# Side-chain requirements for a nanobody against the flagellar chaperone FliS

A protein surface that mixes nonpolar and polar groups poses a problem of matching. Covering its leucines and aromatic rings releases ordered water, but any nearby hydroxyl, carboxylate or backbone group that is buried with them needs a new partner. The largely helical site examined here, on the flagellar secretion chaperone FliS from Bacillales, is such a surface. The binder is a 123-residue nanobody (VHH) with three variable loops, CDR1 to CDR3.

Target sequence: MQNAIQQQYLKVQVETASPGELTLLLYQGMVKSLLLAKSQFAQGNFEAMNESLHKVRAIISELIITLNMDYPIANDLRQLYEFYNRYIAEFMIKRKESMLDDVLEFARGLAETWKKAISSLKTGEQHG

Starting nanobody sequence: QVQLQESGGGLVQPGGSLRLSCAASGDISNIRVVGWYRQAPGHQRELVAVKISDVLELYTESVKGRFTISRDNARKMVYLQMNSLKPEDTAVYYCNARPLDQLKLLPPGEQYWGQGTQVTVSS

Computed backbone of the complex, before any changes:
Amino acid sequence: MQNAIQQQYLKVQVETASPGELTLLLYQGMVKSLLLAKSQFAQGNFEAMNESLHKVRAIISELIITLNMDYPIANDLRQLYEFYNRYIAEFMIKRKESMLDDVLEFARGLAETWKKAISSLKTGEQHG
Amino acid sequence: QVQLQESGGGLVQPGGSLRLSCAASGDISNIRVVGWYRQAPGHQRELVAVKISDVLELYTESVKGRFTISRDNARKMVYLQMNSLKPEDTAVYYCNARPLDQLKLLPPGEQYWGQGTQVTVSS
Repeated sequence: MQNAIQQQYLKVQVETASPGELTLLLYQGMVKSLLLAKSQFAQGNFEAMNESLHKVRAIISELIITLNMDYPIANDLRQLYEFYNRYIAEFMIKRKESMLDDVLEFARGLAETWKKAISSLKTGEQHG
Repeated sequence: QVQLQESGGGLVQPGGSLRLSCAASGDISNIRVVGWYRQAPGHQRELVAVKISDVLELYTESVKGRFTISRDNARKMVYLQMNSLKPEDTAVYYCNARPLDQLKLLPPGEQYWGQGTQVTVSS
């Protein structure tokens, strides 16, 4: 059910997508890899967990590299990306489960915020 | 300014394979997102695969496990390896390239399309 809804959303959004909608795909990719890492942590499969977390850190690094600093909020967002990139590295050493939950909540928050912002702008655009 | 040219299409029997290529020219320094789309006669253009840098690859459900998107930045090439082809895969296939601008939420974003290459899968 979740994959089918995501696939339908992806199909529509990518064909007409703004760059911001493509960013939502990255946030959703982070959530997916973090959920996998959380499962692997619970199983004690730390090698696989680290691979999943390296994927999350690669996405964050891509977000940092591609951030357009001309926007007013860009500096704040960059600081959040940099903080959580380091926080994941710290979690990989300390293995305190609450730190992984913190990162997952951050990624989910970004995805939900972007999804709502995009949906709101599309509704206004259609009526304007 | 980016220009894209697809190649590698053709006629193939069901179960066969093809590898599509997309050659990019011009300044690709800001191109972070590449993709393949297809359009059959009488249908809307649909996503096949999208690749965001080296960090994310997504496929439409009907091609998962059969198709693979890849990119060679040094050669300015994008590829689509298509295996286990079915008649339903018959379409014109288009290469797409675009920048990634996280904070530009309103369309249209800058993007570039190739001219297309025909893939025909028939018995």

All structures, and all verdicts on whether binding rises, falls or holds, come from computation rather than measurement. Residues are numbered sequentially along each chain, not by an antibody scheme. Each step mutates the running best, which is initially the starting nanobody. Mutated residues always belong to the binder, and the residues they contact belong to the target.

## The middle of CDR3

Step 1 combines p.Gln102Leu and p.Lys104Arg. Binder Gln102 rests against target Thr23, Leu63 and Leu67 and forms hydrogen bonds with Thr66, Tyr81, Trp114 and the Leu63 backbone. Binder Lys104 lies on Pro19 and makes a backbone-to-backbone hydrogen bond with Gly20. Against the target, the variant is predicted to perform worse than the running best. Arg104 reproduces the lysine's contacts, whereas Leu102 gives up the glutamine's hydrogen bonds and forms one from its backbone to Thr23. The loss of polar pairing is the likelier cause, although the mutations are not separated here.

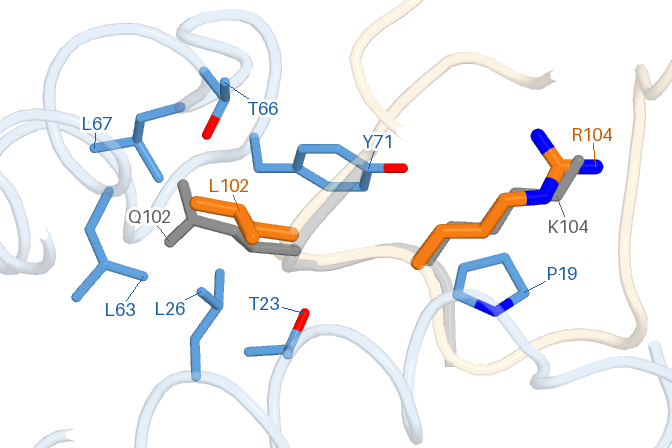
The p.Gln102Leu and p.Lys104Arg sites, with old side chains in gray, new ones in orange and target residues, including Pro19, Thr23, Leu63 and Thr66, in blue. Throughout, dashed lines are the polar contacts of just the one model drawn; the description keeps to bonds found in a majority of the models.

Step 2 introduces p.Leu103Arg. Binder Leu103 sits among target Leu67, Tyr71, Ile73, Ala74 and Trp114. The mutation yields a binder expected to grip the target far less firmly than the running best. No reliable bound arrangement emerges, plausibly because this nonpolar pocket offers little compensation for stripping water from a charged group.

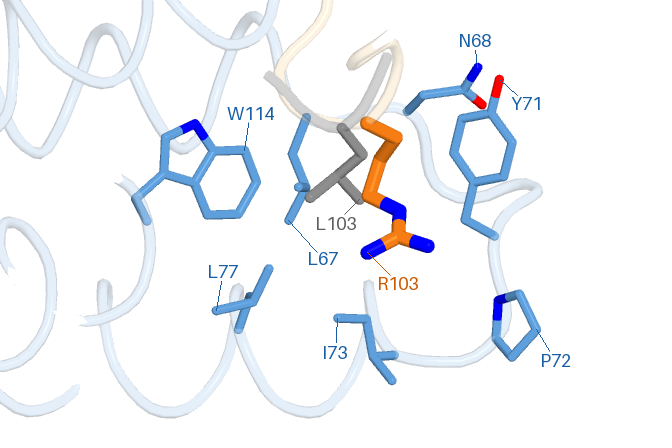
The p.Leu103Arg site with target Leu67, Tyr71, Ile73, Leu77 and Trp114.

## CDR2 and the flanks of CDR3

Step 3 makes p.Val55Phe in CDR2, where the valine touches target Ala58, Ile59 and Glu62. The mutation appears neutral for predicted binding, and the running best is unchanged. Phe55 keeps those neighbors and also reaches Leu26. The position evidently has room for a ring, but the extra contact brings no clear benefit.

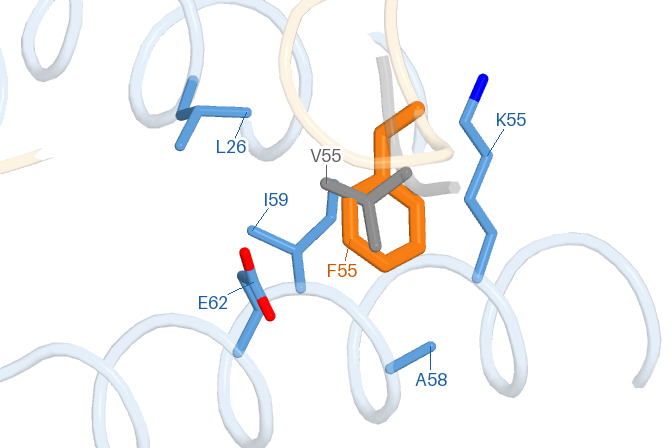
The p.Val55Phe site with target Leu26, Ala58, Ile59 and Glu62.

Step 4 pairs p.Leu100His with p.Leu105Ile. Binder Leu100 contacts target Leu22 and Thr66, while binder Leu105 contacts Trp114 and Leu121 and hydrogen-bonds through its backbone to Ser18. Against the target, this variant is predicted to perform better than the running best, and both mutations are carried forward. His100 retains the leucine's contacts, adds Pro19 and forms a hydrogen bond with Thr23. Ile105 extends its packing to Gly20 and Ile118, and its backbone now pairs with that of Gly20. Binder Asp101 also gains a hydrogen bond to target Asn68. A ring that both packs and hydrogen-bonds may suit the mixed surface at position 100, and isoleucine may fit its nonpolar patch more closely, but neither mutation can be credited alone.

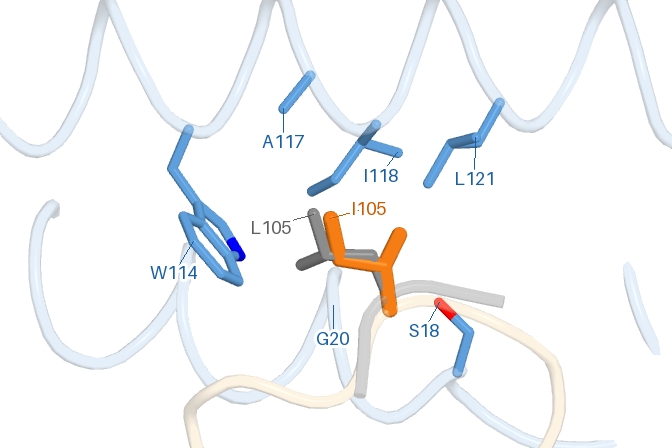
The p.Leu105Ile site with target Ser18, Gly20, Trp114, Ile118 and Leu121.

Step 5 applies p.Lys104Arg by itself. The lysine still lies against target Pro19, with its backbone bonded to Gly20. The resulting binder is expected to grip about as firmly as the running best, and the mutation is not kept. Arginine preserves both interactions, as might be expected when they rely on the main chain and a long side-chain stem. This points to p.Gln102Leu as the liability in step 1, albeit on a different background.

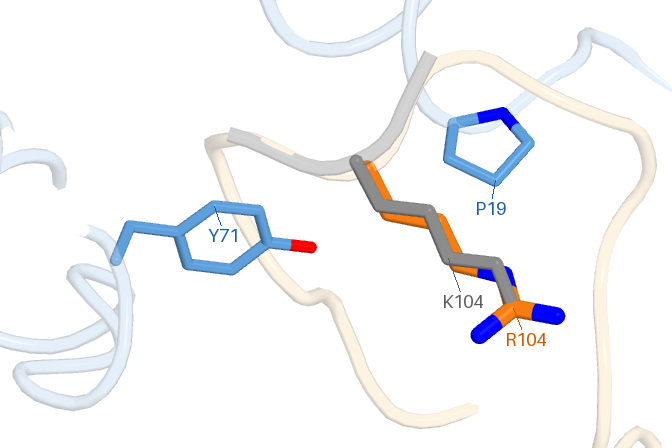
The p.Lys104Arg site with target Pro19 and Tyr71.

## CDR1, CDR2 and the interface margin

Step 6 makes p.Asn30Gly at a CDR1 residue with no persistent target contact. In the prediction, the mutation appears neutral, and it is not adopted. Gly30 likewise stays clear of the target, so removing the side chain probably costs the interface nothing.

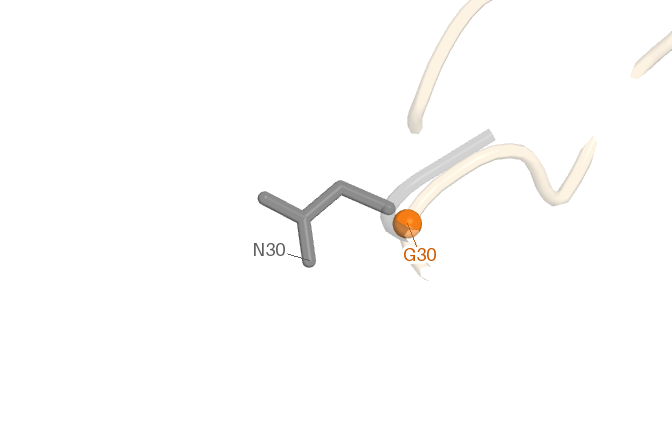
The p.Asn30Gly site, with no target residue near enough to be drawn.

Step 7 combines p.Arg32Tyr and p.Ile52Phe. Binder Arg32, in CDR1, forms a salt bridge with target Glu62, and binder Ile52, in CDR2, rests on Leu22 and Leu26. Against the target, the variant is predicted to perform far worse than the running best. It cannot be placed on FliS with confidence. Loss of the charge pair, crowding by the phenylalanine or both could be responsible.

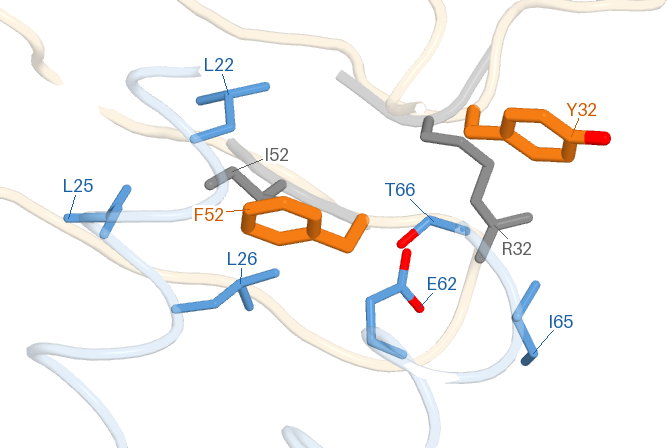
The p.Arg32Tyr and p.Ile52Phe sites with target Leu22, Leu26, Glu62 and Thr66.

Step 8 introduces p.Gln111Glu late in CDR3, where the glutamine has no lasting target partner. This yields a binder modelled to hold on about as firmly as the running best, which stays in place. Glu111 finds no steady partner either, so its charge probably remains in solvent.

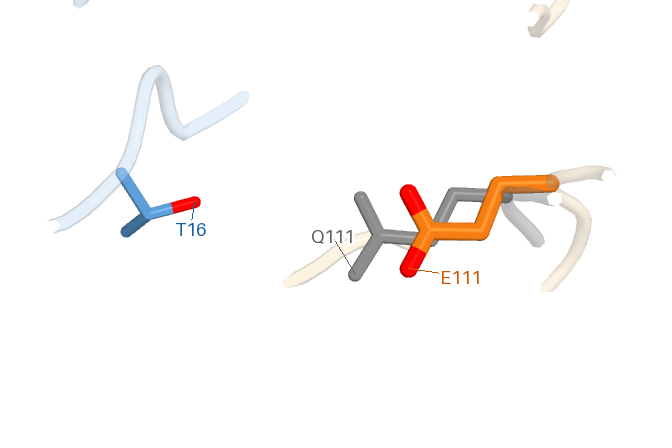
The p.Gln111Glu site with target Thr16.

## The CDR3 pocket and the Glu62 contact

Step 9 applies p.Leu103Arg to the current background, in which the leucine contacts target Leu67, Tyr71, Leu77 and Trp114. The mutation appears to compromise predicted binding severely. A bound model is obtained this time: Arg103 touches Leu67 and Tyr71 but not Leu77 or Trp114, and binder Asp101 loses its hydrogen bond to Asn68. The charged side chain seems unable to fill the nonpolar pocket as leucine does.

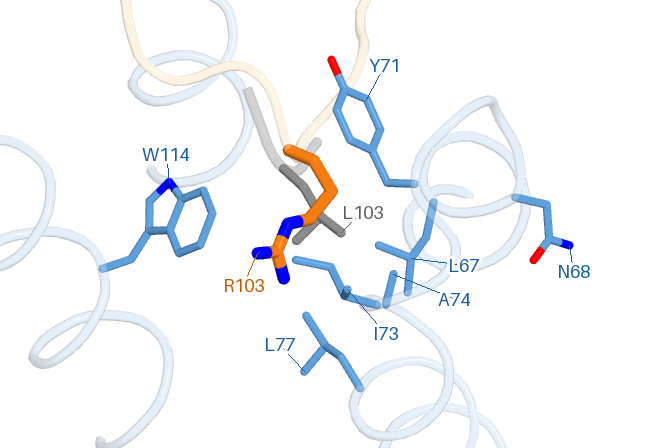
The p.Leu103Arg site with target Leu67, Asn68, Tyr71, Leu77 and Trp114.

Step 10 pairs p.Leu103Phe with p.Pro108Lys. Binder Leu103 occupies the same pocket, and binder Pro108 leans on target Pro19. Against the target, the variant is computed to perform far worse than the running best, with no dependable model of the complex. Phenylalanine may be the wrong size or shape for the pocket, or losing the rigid proline may loosen the loop. The step does not distinguish these explanations.

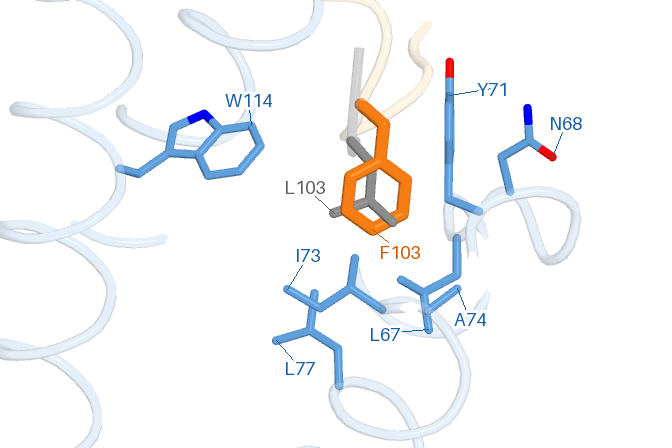
The p.Leu103Phe site with target Leu67, Tyr71, Ile73, Leu77 and Trp114.

Step 11 makes p.Arg32Tyr alone, replacing the salt-bridge partner of target Glu62. It yields a binder expected to grip far less firmly than the running best. Again no convincing complex emerges. Tyrosine can donate a hydrogen bond but has no positive charge, which suggests that the ion pair matters. This mutation suffices to account for step 7, leaving the effect of p.Ile52Phe unknown.

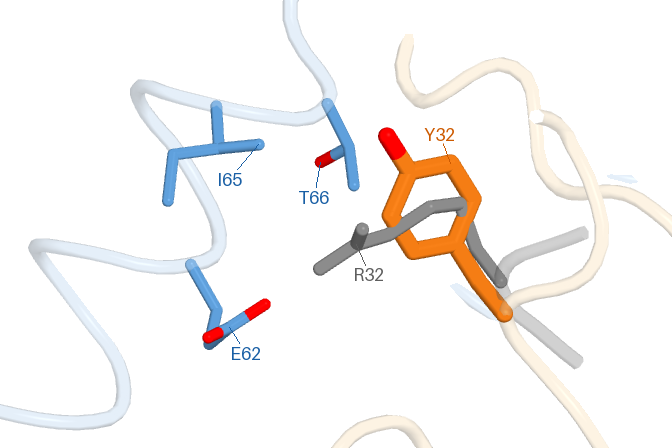
The p.Arg32Tyr site with target Glu62, Ile65 and Thr66.

## CDR3 beside the target's loops

Step 12 combines p.Pro107Gly and p.Gln111Glu. Binder Pro107 only grazes target Pro19, and binder Gln111 has no steady contact. The pair appears neutral for predicted binding and is not retained. Gly107 remains just as marginal and Glu111 remains unpartnered, consistent with both positions contributing little.

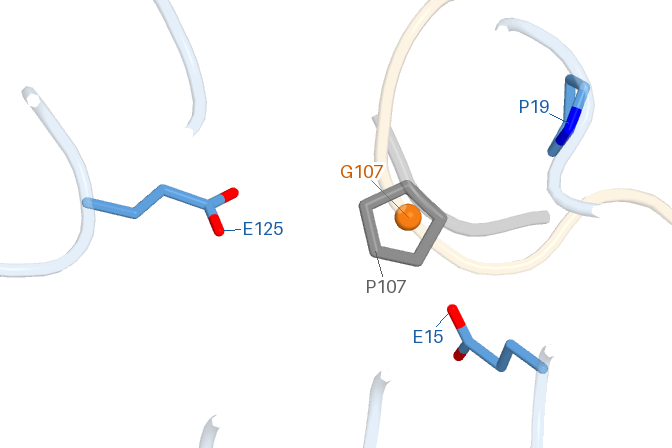
The p.Pro107Gly site with target Glu15, Pro19 and Glu125.

Step 13 introduces p.Asp101Glu. The aspartate both packs against and hydrogen-bonds to target Asn68. Against the target, the variant is predicted to perform worse than the running best. Glu101 keeps the hydrogen bond but loses the packing, while binder Gln102 gains a hydrogen bond to Tyr27. With the charge unchanged, the extra methylene probably makes for a looser fit against Asn68.

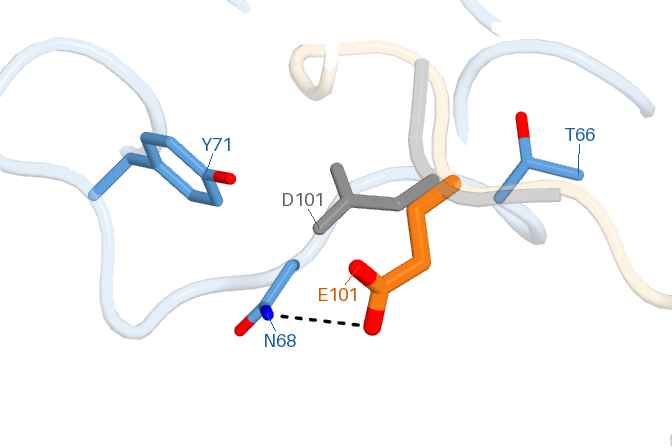
The p.Asp101Glu site with target Thr66, Asn68 and Tyr71.

## The helical face at Leu26 and Glu62

Step 14 makes p.Ile52Leu, where the isoleucine contacts target Leu22 and Leu26. The mutation yields a binder expected to grip more firmly than the running best, and it is carried forward. Leu52 keeps Leu26 and exchanges Leu22 for Glu62. Binder Val55 now reaches Leu26 too, while binder Gln102 loses one hydrogen bond to Thr66. Moving the side chain's branch point outward may let CDR2 settle more closely, although these mixed changes do not fully explain the gain.

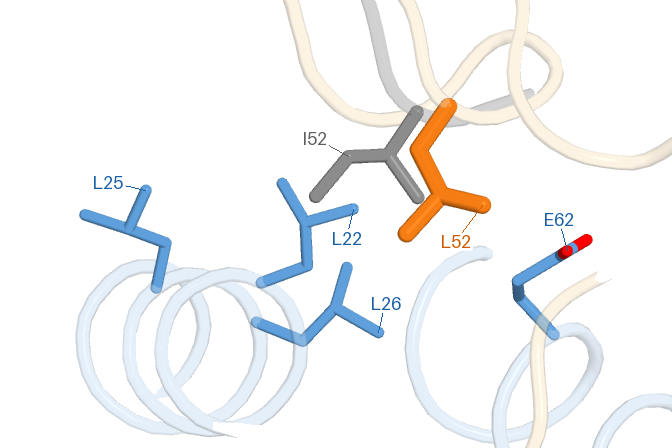
The p.Ile52Leu site with target Leu22, Leu25, Leu26 and Glu62.

Step 15 pairs p.Arg32Ala with p.Gln111Asn. Binder Arg32 still bridges to target Glu62, and binder Gln111 has no regular partner. The combination appears to compromise predicted binding severely, and no trustworthy bound structure results. Because position 111 tolerates glutamate, the lost arginine is the likelier cause. Small alanine and bulky tyrosine both accompany large losses, which implicates the missing charge more than size.

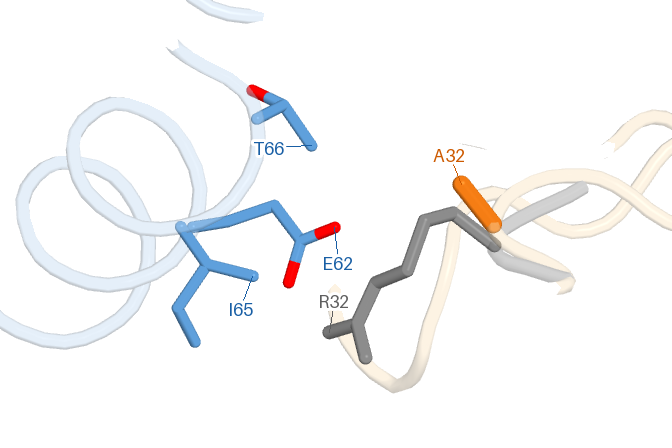
The p.Arg32Ala site, with the variant overlaid on the earlier design's pose, beside target Glu62, Ile65 and Thr66.

## What the site favors

The best design overall is that of step 14, carrying p.Ile52Leu, p.Leu100His and p.Leu105Ile. It is predicted to bind far better than the starting nanobody, and its interface is modelled with confidence.

Final nanobody sequence: QVQLQESGGGLVQPGGSLRLSCAASGDISNIRVVGWYRQAPGHQRELVAVKLSDVLELYTESVKGRFTISRDNARKMVYLQMNSLKPEDTAVYYCNARPHDQLKILPPGEQYWGQGTQVTVSS

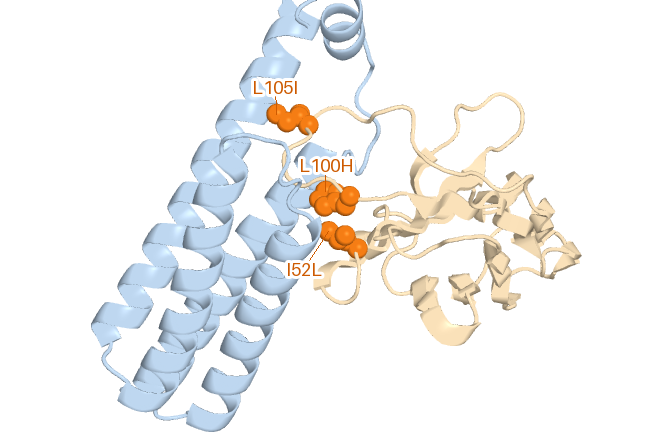
The whole final complex, with FliS in pale blue, the nanobody in pale orange and side chains that differ from the start as orange spheres.

The predictions favor two anchors on the binder: a positively charged Arg32 facing target Glu62, and an aliphatic Leu103 in the pocket formed by target Leu67, Tyr71, Leu77 and Trp114. Around them, they favor short polar or amide side chains matched to their partners, with binder Asp101 against target Asn68 and binder Gln102 bonded to target Tyr81 and the Leu63 backbone. Leucine is preferred over isoleucine at binder position 52, beside target Leu26. Binder His100, at target Thr23, and binder Ile105, against target Trp114 and Leu121, are supported as a pair.

The substitutions tried at binder positions 30, 55, 104, 107 and 111 make little predicted difference. The models argue against removing the charge at position 32, placing arginine at 103, lengthening the acid at 101 and, less directly, making 102 nonpolar. Phenylalanine at 52 or 103 and lysine at 108 occur only in poorly performing combinations, so their individual effects remain unresolved.